A tyrosine sits on a strand of this DUF1349 domain-containing protein, in line with a valine and a leucine. Acidic residues lie nearby, and the chain begins with a greasy helix. The starting design, a 63-residue minibinder, laid the first of its three helices against those strand residues.

Target: MKSIYASLLVLAACFSTTVQAAPADDSVHIAGMPSAGYWLNKPALSVAYGNSLSITATKGTDFFHYGGGDFKATNAPILLFQPDADFTVTAKVKVGFNDTYDGGAIFVYADSTHYIKFLFEKSHYGYLSVCSGVTNTFTDDATNAVSSTNEVLMRLSKRGNFYGMFYSLDAGKSWTAARMVNFNPGGKIKLGFSSQSPLGAECESIFSDIKYKPTGFKDNKNGE

Starting binder: RSKIDDNDLDDQGKMLRALVTLERLLREHGVPPDEAKAIVREFAKEGDLDAVRRAVAALRRLQ

The two are predicted to dock like this:
């Protein structure tokens, strides 16, 4: 009963006509990305608009395999795209940090045991941190930078099996290499965007001004 | 506090946030997820931020 009223009021207030139900479609389109995107682990909420994306993750979501013990999580939502053989993706990442380990990430995903997570995260020290994790069975983590704000530019680039992760803390005026790795999981990889809320109730991550090109980086300092 | 502030967002970011709010409120009012997404998709096609904000305001008045 209540849902019918809410739908009708919204339509009457804004469109003057009833919205017809569209066919179910799980794909997500982001302007400039090389394919439609599909979810690994559907999020609570997500909206794409133009070349921008919002993902809201809920409590207990993470993608990580702790090298020192038994903890493993593979339930964080990841919107996955089929990239070209080489590529560079750049996004402005803005995160609604509520709790420790909240974050937004750019992913290279092969399977649940082989992935790269380039993450903007609230650390257990309370810092807002640019982090990189490379998982080959176990996650190999690094903290690369601390941000004074909840916004960072992040760039991930692939040239063959060589990946570069770069960030800017000054709105693109300067760039720093976070990490460069050889990563060869032995199969196809996908490129993605993710949000996580490992301890808190929810975390919204916004990826805006997403730019994609089908070429790998030439400059090891800025990823261009 | 490290919350996302709407005043810090460009027009596209403001639209994203408004659409997320609309979907959340529709679901809180019991609109099925597939229907809520379809409604939000239609608002996104129109691209009119004021229309989304009016819809959000209307749903809040139903409380």
């Amino acid at each position: 009963m209540k849902s019918i009223y809410a739908s009708l009021l919204v339509l009457a207030a804004c469109f003057s006509t009833t919205v017809q139900a569209a066919p179910a479609d799980d794909s997500v389109h982001i302007a400039g990305m090389p394919s439609a995107g599909y979810w690994l682990n559907k999020p609570a909420l997500s909206v794409a608009y133009g070349n921008s994306l919002s993902i809201t993750a809920t409590k207990g979501t993470d993608f990580f395999h702790y090298g020192g013990g038994d903890f493993k999580a593979t339930n964080a939502p990841i919107l996955l795209f089929q990239p070209d053989a080489d590529f560079t993706v750049t996004a402005k990442v803005k995160v609604g940090f509520n709790d420790t380990y909240d974050g937004g990430a750019i992913f290279v995903y092969a399977d649940s045991t082989h992935y790269i997570k380039f993450l903007f995260e609230k650390s257990h020290y309370g810092y807002l941190s640019v982090c990189s994790g490379v998982t080959n069975t176990f996650t190999d983590d690094a903290t690369n930078a601390v941000s004074s704000t909840n916004e960072v530019l992040m760039r991930l680039s692939k040239r063959g099996n060589f990946y570069g992760m770069f960030y800017s803390l000054d709105a693109g005026k300067s760039w720093t290499a976070a990490r460069m790795v050889n990563f060869n999981p032995g199969g196809k990889i996908k490129l993605g965007f993710s949000s996580q809320s490992p301890l808190g109730a929810e975390c919204e991550s916004i990826f805006s001004d997403i730019k994609y090109k089908p070429t790998g980086f030439k400059d090891n300092k800025n990823g261009e | 506090r490290s919350k996302i502030d709407d005043n810090d967002l460009d027009d596209q970011g403001k639209m994203l946030r408004a659409l997320v709010t609309l979907e959340r409120l529709l679901r809180e009012h019991g609109v099925p997820p597939d229907e809520a997404k379809a409604i939000v998709r239609e608002f996104a096609k129109e691209g009119d931020l004021d229309a989304v904000r009016r819809a959000v305001a209307a749903l809040r008045r139903l409380q």

Every structure and binding outcome here was computed, not measured. Each variant made several swaps in the parent, the best binder so far.

## Variant 1: A55Y, L59M

When A55Y and L59M were applied, predicted binding stayed flat. Both sat in helix 3. The alanine had only grazed the target, whereas the tyrosine reached target L11, A12 and F15 and hydrogen-bonded to the L8 backbone. Binder position 59 traded target A6 and V10 for L8. The extra contact brought no evident benefit, and the parent stayed.

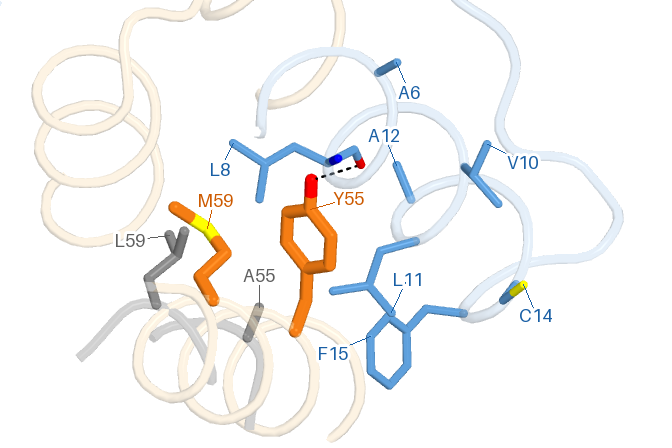
A55Y and L59M near target L8, L11 and F15, with old side chains gray, new ones orange and target residues blue. The close-ups each come from a single predicted structure, whose polar contacts are dashed; the description keeps to bonds found in a majority of the models.

## Variant 2: Q12E, E23K

Given Q12E and E23K in helix 1, expected binding improved. Binder E23 had touched target L45; the lysine also lay against V47 and hydrogen-bonded to the S46 backbone. Its long carbon chain and donor tip plausibly suited this strand. Binder E12 kept the glutamine's contact with target Y49 and bond to S52, but put a negative charge near D209. Neither swap was tested alone, and both went into the new parent.

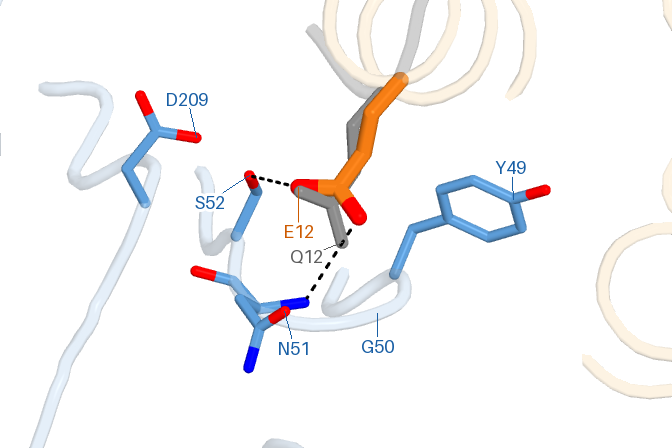
Q12E beside target Y49, N51, S52 and D209.

## Variant 3: E12Y, M15R, V31Y, A44T

As for E12Y, M15R, V31Y and A44T, modelled binding fell sharply. Binder Y12 still touched target Y49 but gave up the glutamate's hydrogen bonds to N51 and S52, and binder L19 lost target V47. Those losses may have outweighed new bonds from R15 to target Y49 and from Y31 to the target's helical backbone.

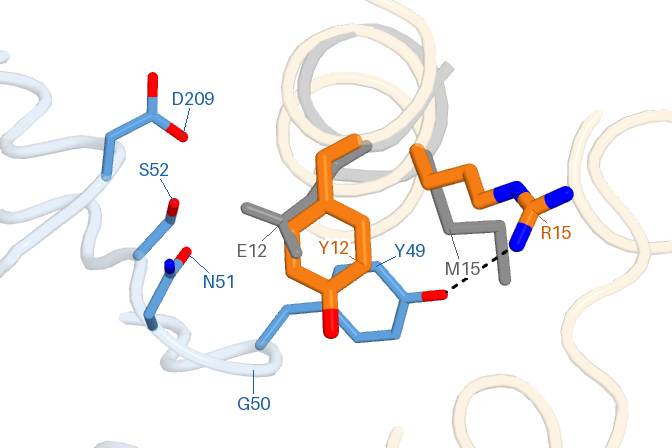
E12Y and M15R around target Y49, G50 and S52.

## Variant 4: R17E, K23A, R24P, L26Q

Consider R17E, K23A, R24P and L26Q, all in helix 1. Predicted affinity was far below the parent's, and the binder could not be placed reliably. The arginines had formed salt bridges with target E204 and E202, and K23 had bonded to the strand. Reversing a charge, trimming the lysine and putting proline in a helix could each have hurt.

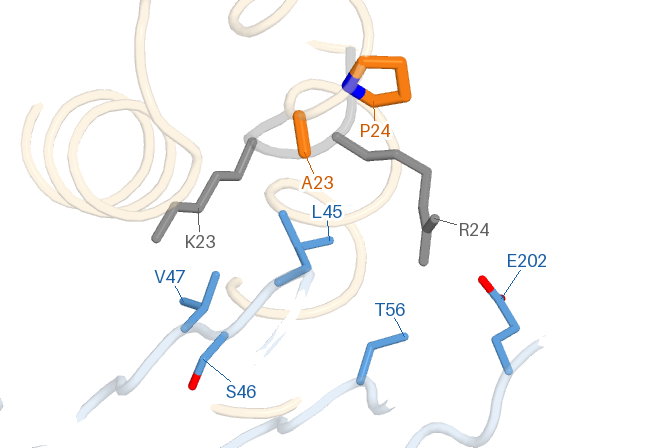
K23A and R24P laid onto the parent's pose, near target L45, S46, V47 and E202.

## Variant 5: H29N, A51E

With H29N and A51E applied, computed binding held level. Before and after, position 29 in helix 1 only brushed target S3, as position 51 in helix 3 did target C14. Such marginal contacts probably left little to gain or lose, and neither swap was kept.

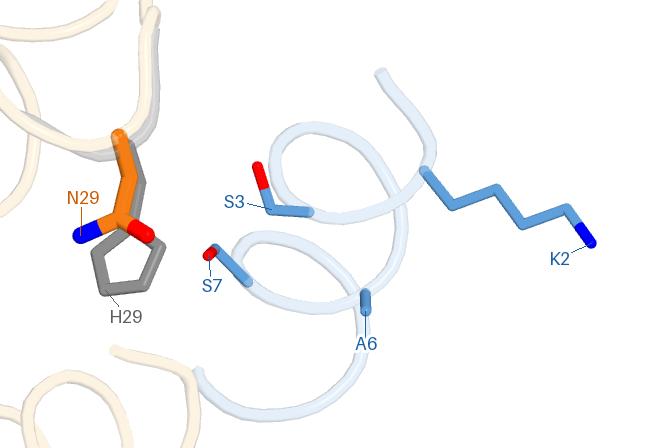
H29N near target K2, S3, A6 and S7.

## Variant 6: L19F, L26R, E46Y, L59I

Given L19F, L26R, E46Y and L59I, expected binding was greatly diminished, with no dependable bound structure. Binder L19 had rested on target V47 and Y49, and E46 on target F15; the other two had little contact. A rigid ring at position 19 may have crowded the strand, though any of the swaps could have contributed.

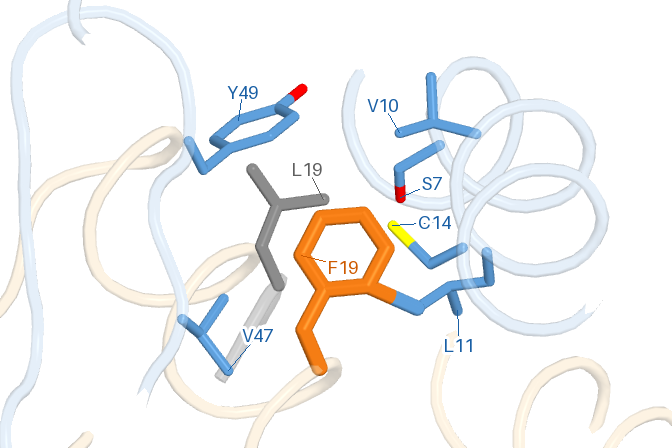
L19F among target L11, C14, V47 and Y49.

## Variant 7: D8E, A51E

For D8E and A51E, predicted binding stayed put. In the binder's opening loop, the longer E8 reached a salt bridge with target K94 that aspartate had not made. The binder shifted, and E51 moved from the edge of target C14 onto A6. Despite the new ion pair, the parent stood.

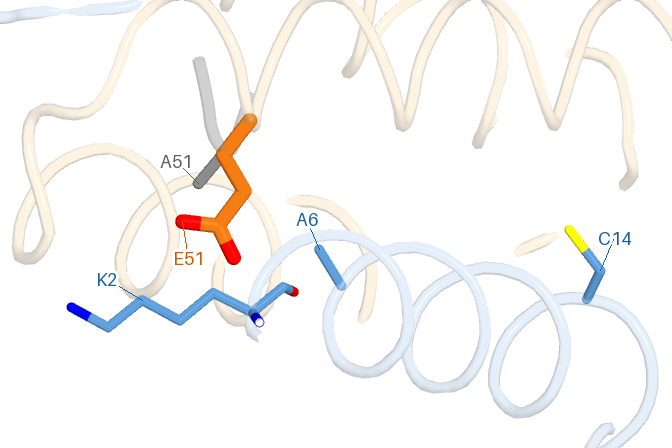
A51E with target K2, A6 and C14.

## Variant 8: E12N, R17H, E35Y, V40I

Take E12N, R17H, E35Y and V40I. Relative to the parent, modelled affinity was lowered. Histidine, shorter than arginine and mostly neutral, lost the salt bridge to target E204, while N12 lost the bonds to target N51 and S52. In helix 2, I40 stayed on target V47 and Y35 found target Q20 and A21, apparently too little to compensate.

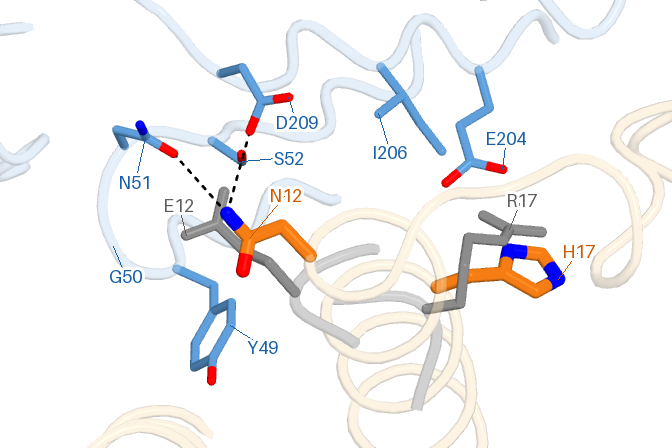
E12N and R17H near target Y49, S52, E204 and I206.

## Variant 9: R17K, R27L, F43A, A51E

When R17K, R27L, F43A and A51E were applied, predicted binding went up. Binder K17 preserved the salt bridge to target E204 and the contact with I206. Position 27 remained peripheral, and A43 still touched target F15. Binder E51 now lay against target C14 and F15, while K3, L9 and V20 gained contacts too.

A51E had already appeared in two level variants, so perhaps it needed the room left by the F43 ring, or the gain came from elsewhere. All four swaps passed into the new parent.

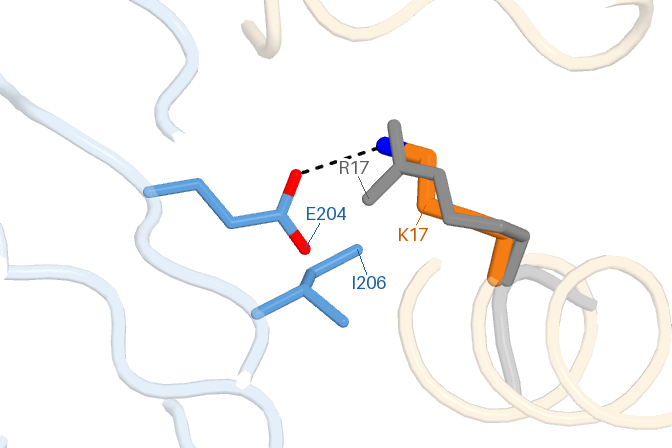
R17K beside target E204 and I206.

## Variant 10: K3N, H29N

Given K3N and H29N, expected binding was essentially unaltered. In the opening loop, K3 had leaned on target G96 and N98; asparagine added hydrogen bonds to N98 and the F97 backbone. Binder N29 stayed at the fringe. Exposed hydrogen bonds often just replace bonds to water, which might explain the tie. The parent remained.

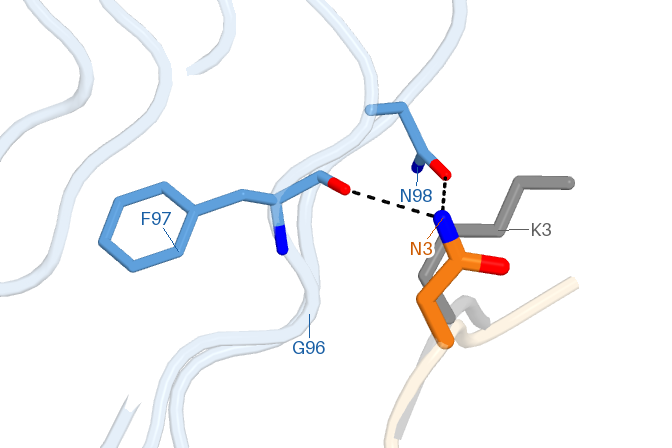
K3N against target G96, F97 and N98.

## Variant 11: D8P, L22E

With D8P and L22E, computed binding dropped steeply. Position 8 skimmed target K94 either way, and position 22 in helix 1 lost its faint contact with target L11. The binder shifted, and its I4 left target K94. The small direct changes explain little; proline may have reshaped the loop, or glutamate unsettled the binder's own packing.

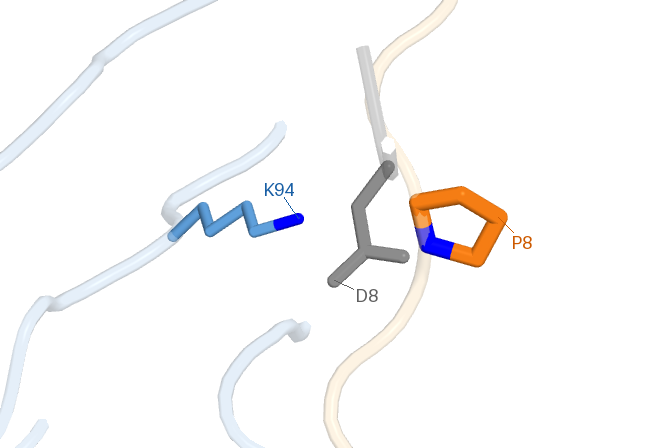
D8P next to target K94.

## Variant 12: I39W, A44W

Consider I39W and A44W in helix 2. Predicted affinity was lower than the parent's. Binder I39 had touched target L11 and V19, and tryptophan spread onto L8, F15, T17 and T18 as well. Binder W44 met target Y49 as the alanine had, but binder V40 lost target V47. The added bulk may have propped the helix away from the strand.

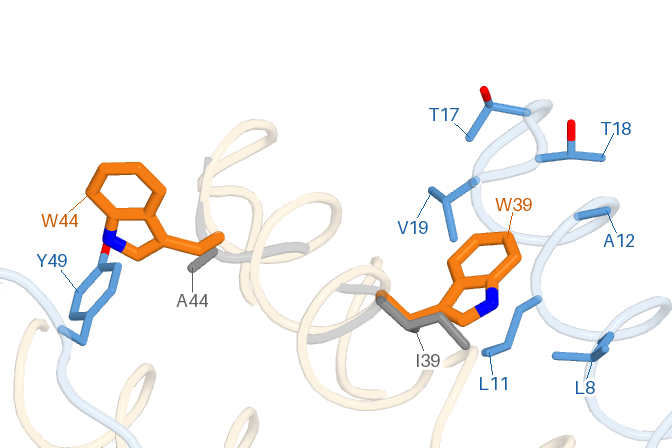
I39W and A44W with target L8, L11, V19 and Y49.

## Variant 13: K3R, L9A, L16Y, L27F

Once K3R, L9A, L16Y and L27F were applied, modelled binding went far down, and the binder's placement became uncertain. Its L16, in helix 1, had nestled among target V47, Y49, S54 and I206, where a larger ring with a hydroxyl may not have fitted. Shortening L9, which had touched target K94, could also have mattered.

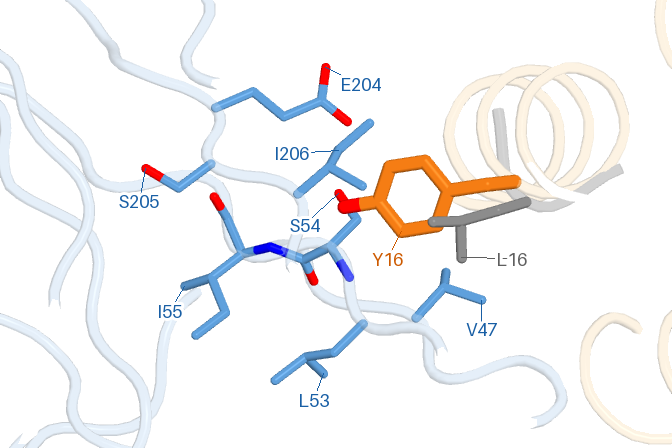
L16Y laid onto the parent's pose, among target V47, S54 and I206.

## Variant 14: E12R, A43F, V52T, L62M

Given E12R, A43F, V52T and L62M, expected binding was about the same. Binder R12 stayed on target Y49 and replaced the like-charge pairing at D209 with a salt bridge. But the pose moved: binder positions 43, 51, 52 and 55 left target F15, while M62 arrived there. Gains and losses may have cancelled, and the parent was retained.

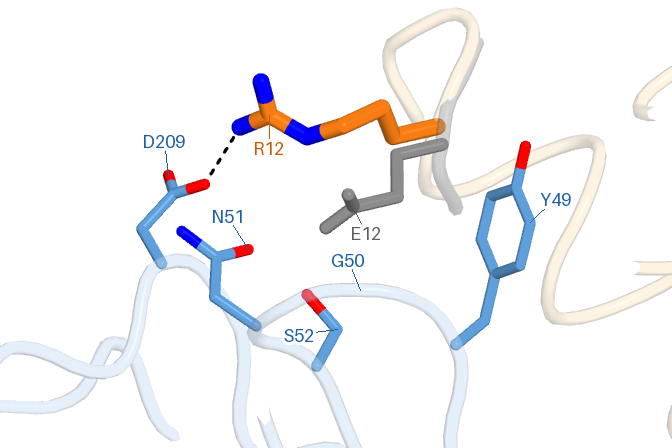
E12R near target Y49, S52 and D209.

## Variant 15: K3Q, L16R

As for K3Q and L16R, predicted binding plunged, and no trustworthy complex emerged. Binder K3 had touched target G96 and N98, but had already tolerated asparagine. The likelier cause was L16R, which would push a charge into the leucine's largely nonpolar seat between target V47 and I206.

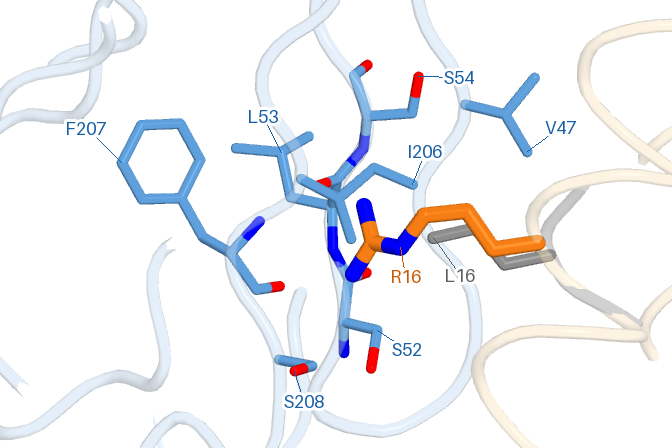
L16R among target V47, S52, S54 and I206.

## Variant 16: D11P, M15L, K23E, E51A

Take D11P, M15L, K23E and E51A. Computed affinity was greatly lowered. Back as glutamate, binder position 23 kept target L45 but lost V47 and the S46 backbone bond, mirroring variant 2. Binder L15 stayed on target Y49, and A51 kept target F15 but not C14. Position 11 had no steady contact either way, though proline could have altered helix 1, so K23E was only one suspect.

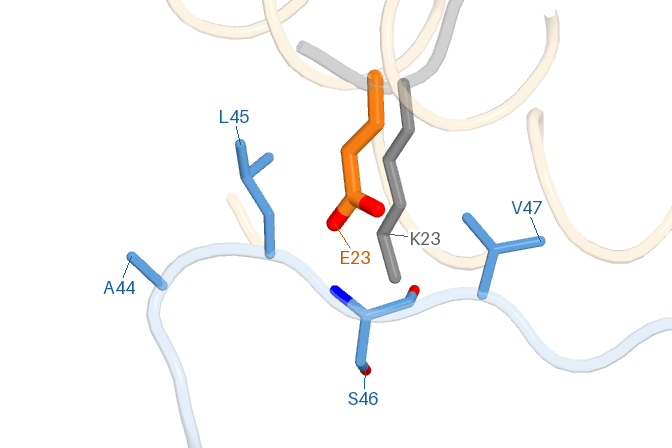
K23E along target A44, L45, S46 and V47.

## What this target wants

The best design was variant 9, which carried Q12E, R17K, E23K, R27L, F43A and A51E. It was predicted to bind far better than the start, with a confidently modelled interface.

Final binder: RSKIDDNDLDDEGKMLKALVTLKRLLLEHGVPPDEAKAIVREAAKEGDLDEVRRAVAALRRLQ

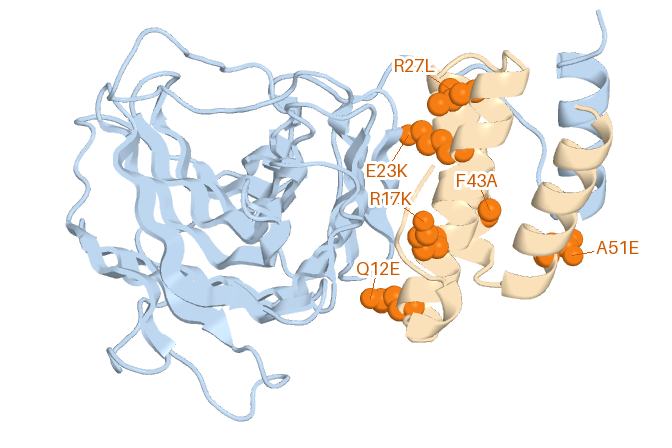
The whole final complex, with the target pale blue, the binder pale orange and side chains that differ from the start as orange spheres.

Because the swaps came in groups, each position's role is an inference. The predictions favored an aliphatic face on helix 1, with binder L16, L19 and V20 covering target L45, V47, Y49 and I206. Around it they favored long positive side chains: lysine or arginine at 17 for target E204, arginine at 24 for target E202, and lysine at 23 for the target's S46 backbone. Position 12 did best with a polar side chain able to reach target S52 or D209.

On the flanks, binder I4 lay against target K94 to G96 and I206, V40 met target V47, and the small A43, V52 and A55 joined E51 around target F15.

The predictions went against variants with rings or charge at 16, a ring at 19, acids at 17, 22 or 23, paired tryptophans in helix 2, or prolines in or just before helix 1. Extra contacts on the target's opening helix or with the binder's opening loop were no guarantee of better predicted binding.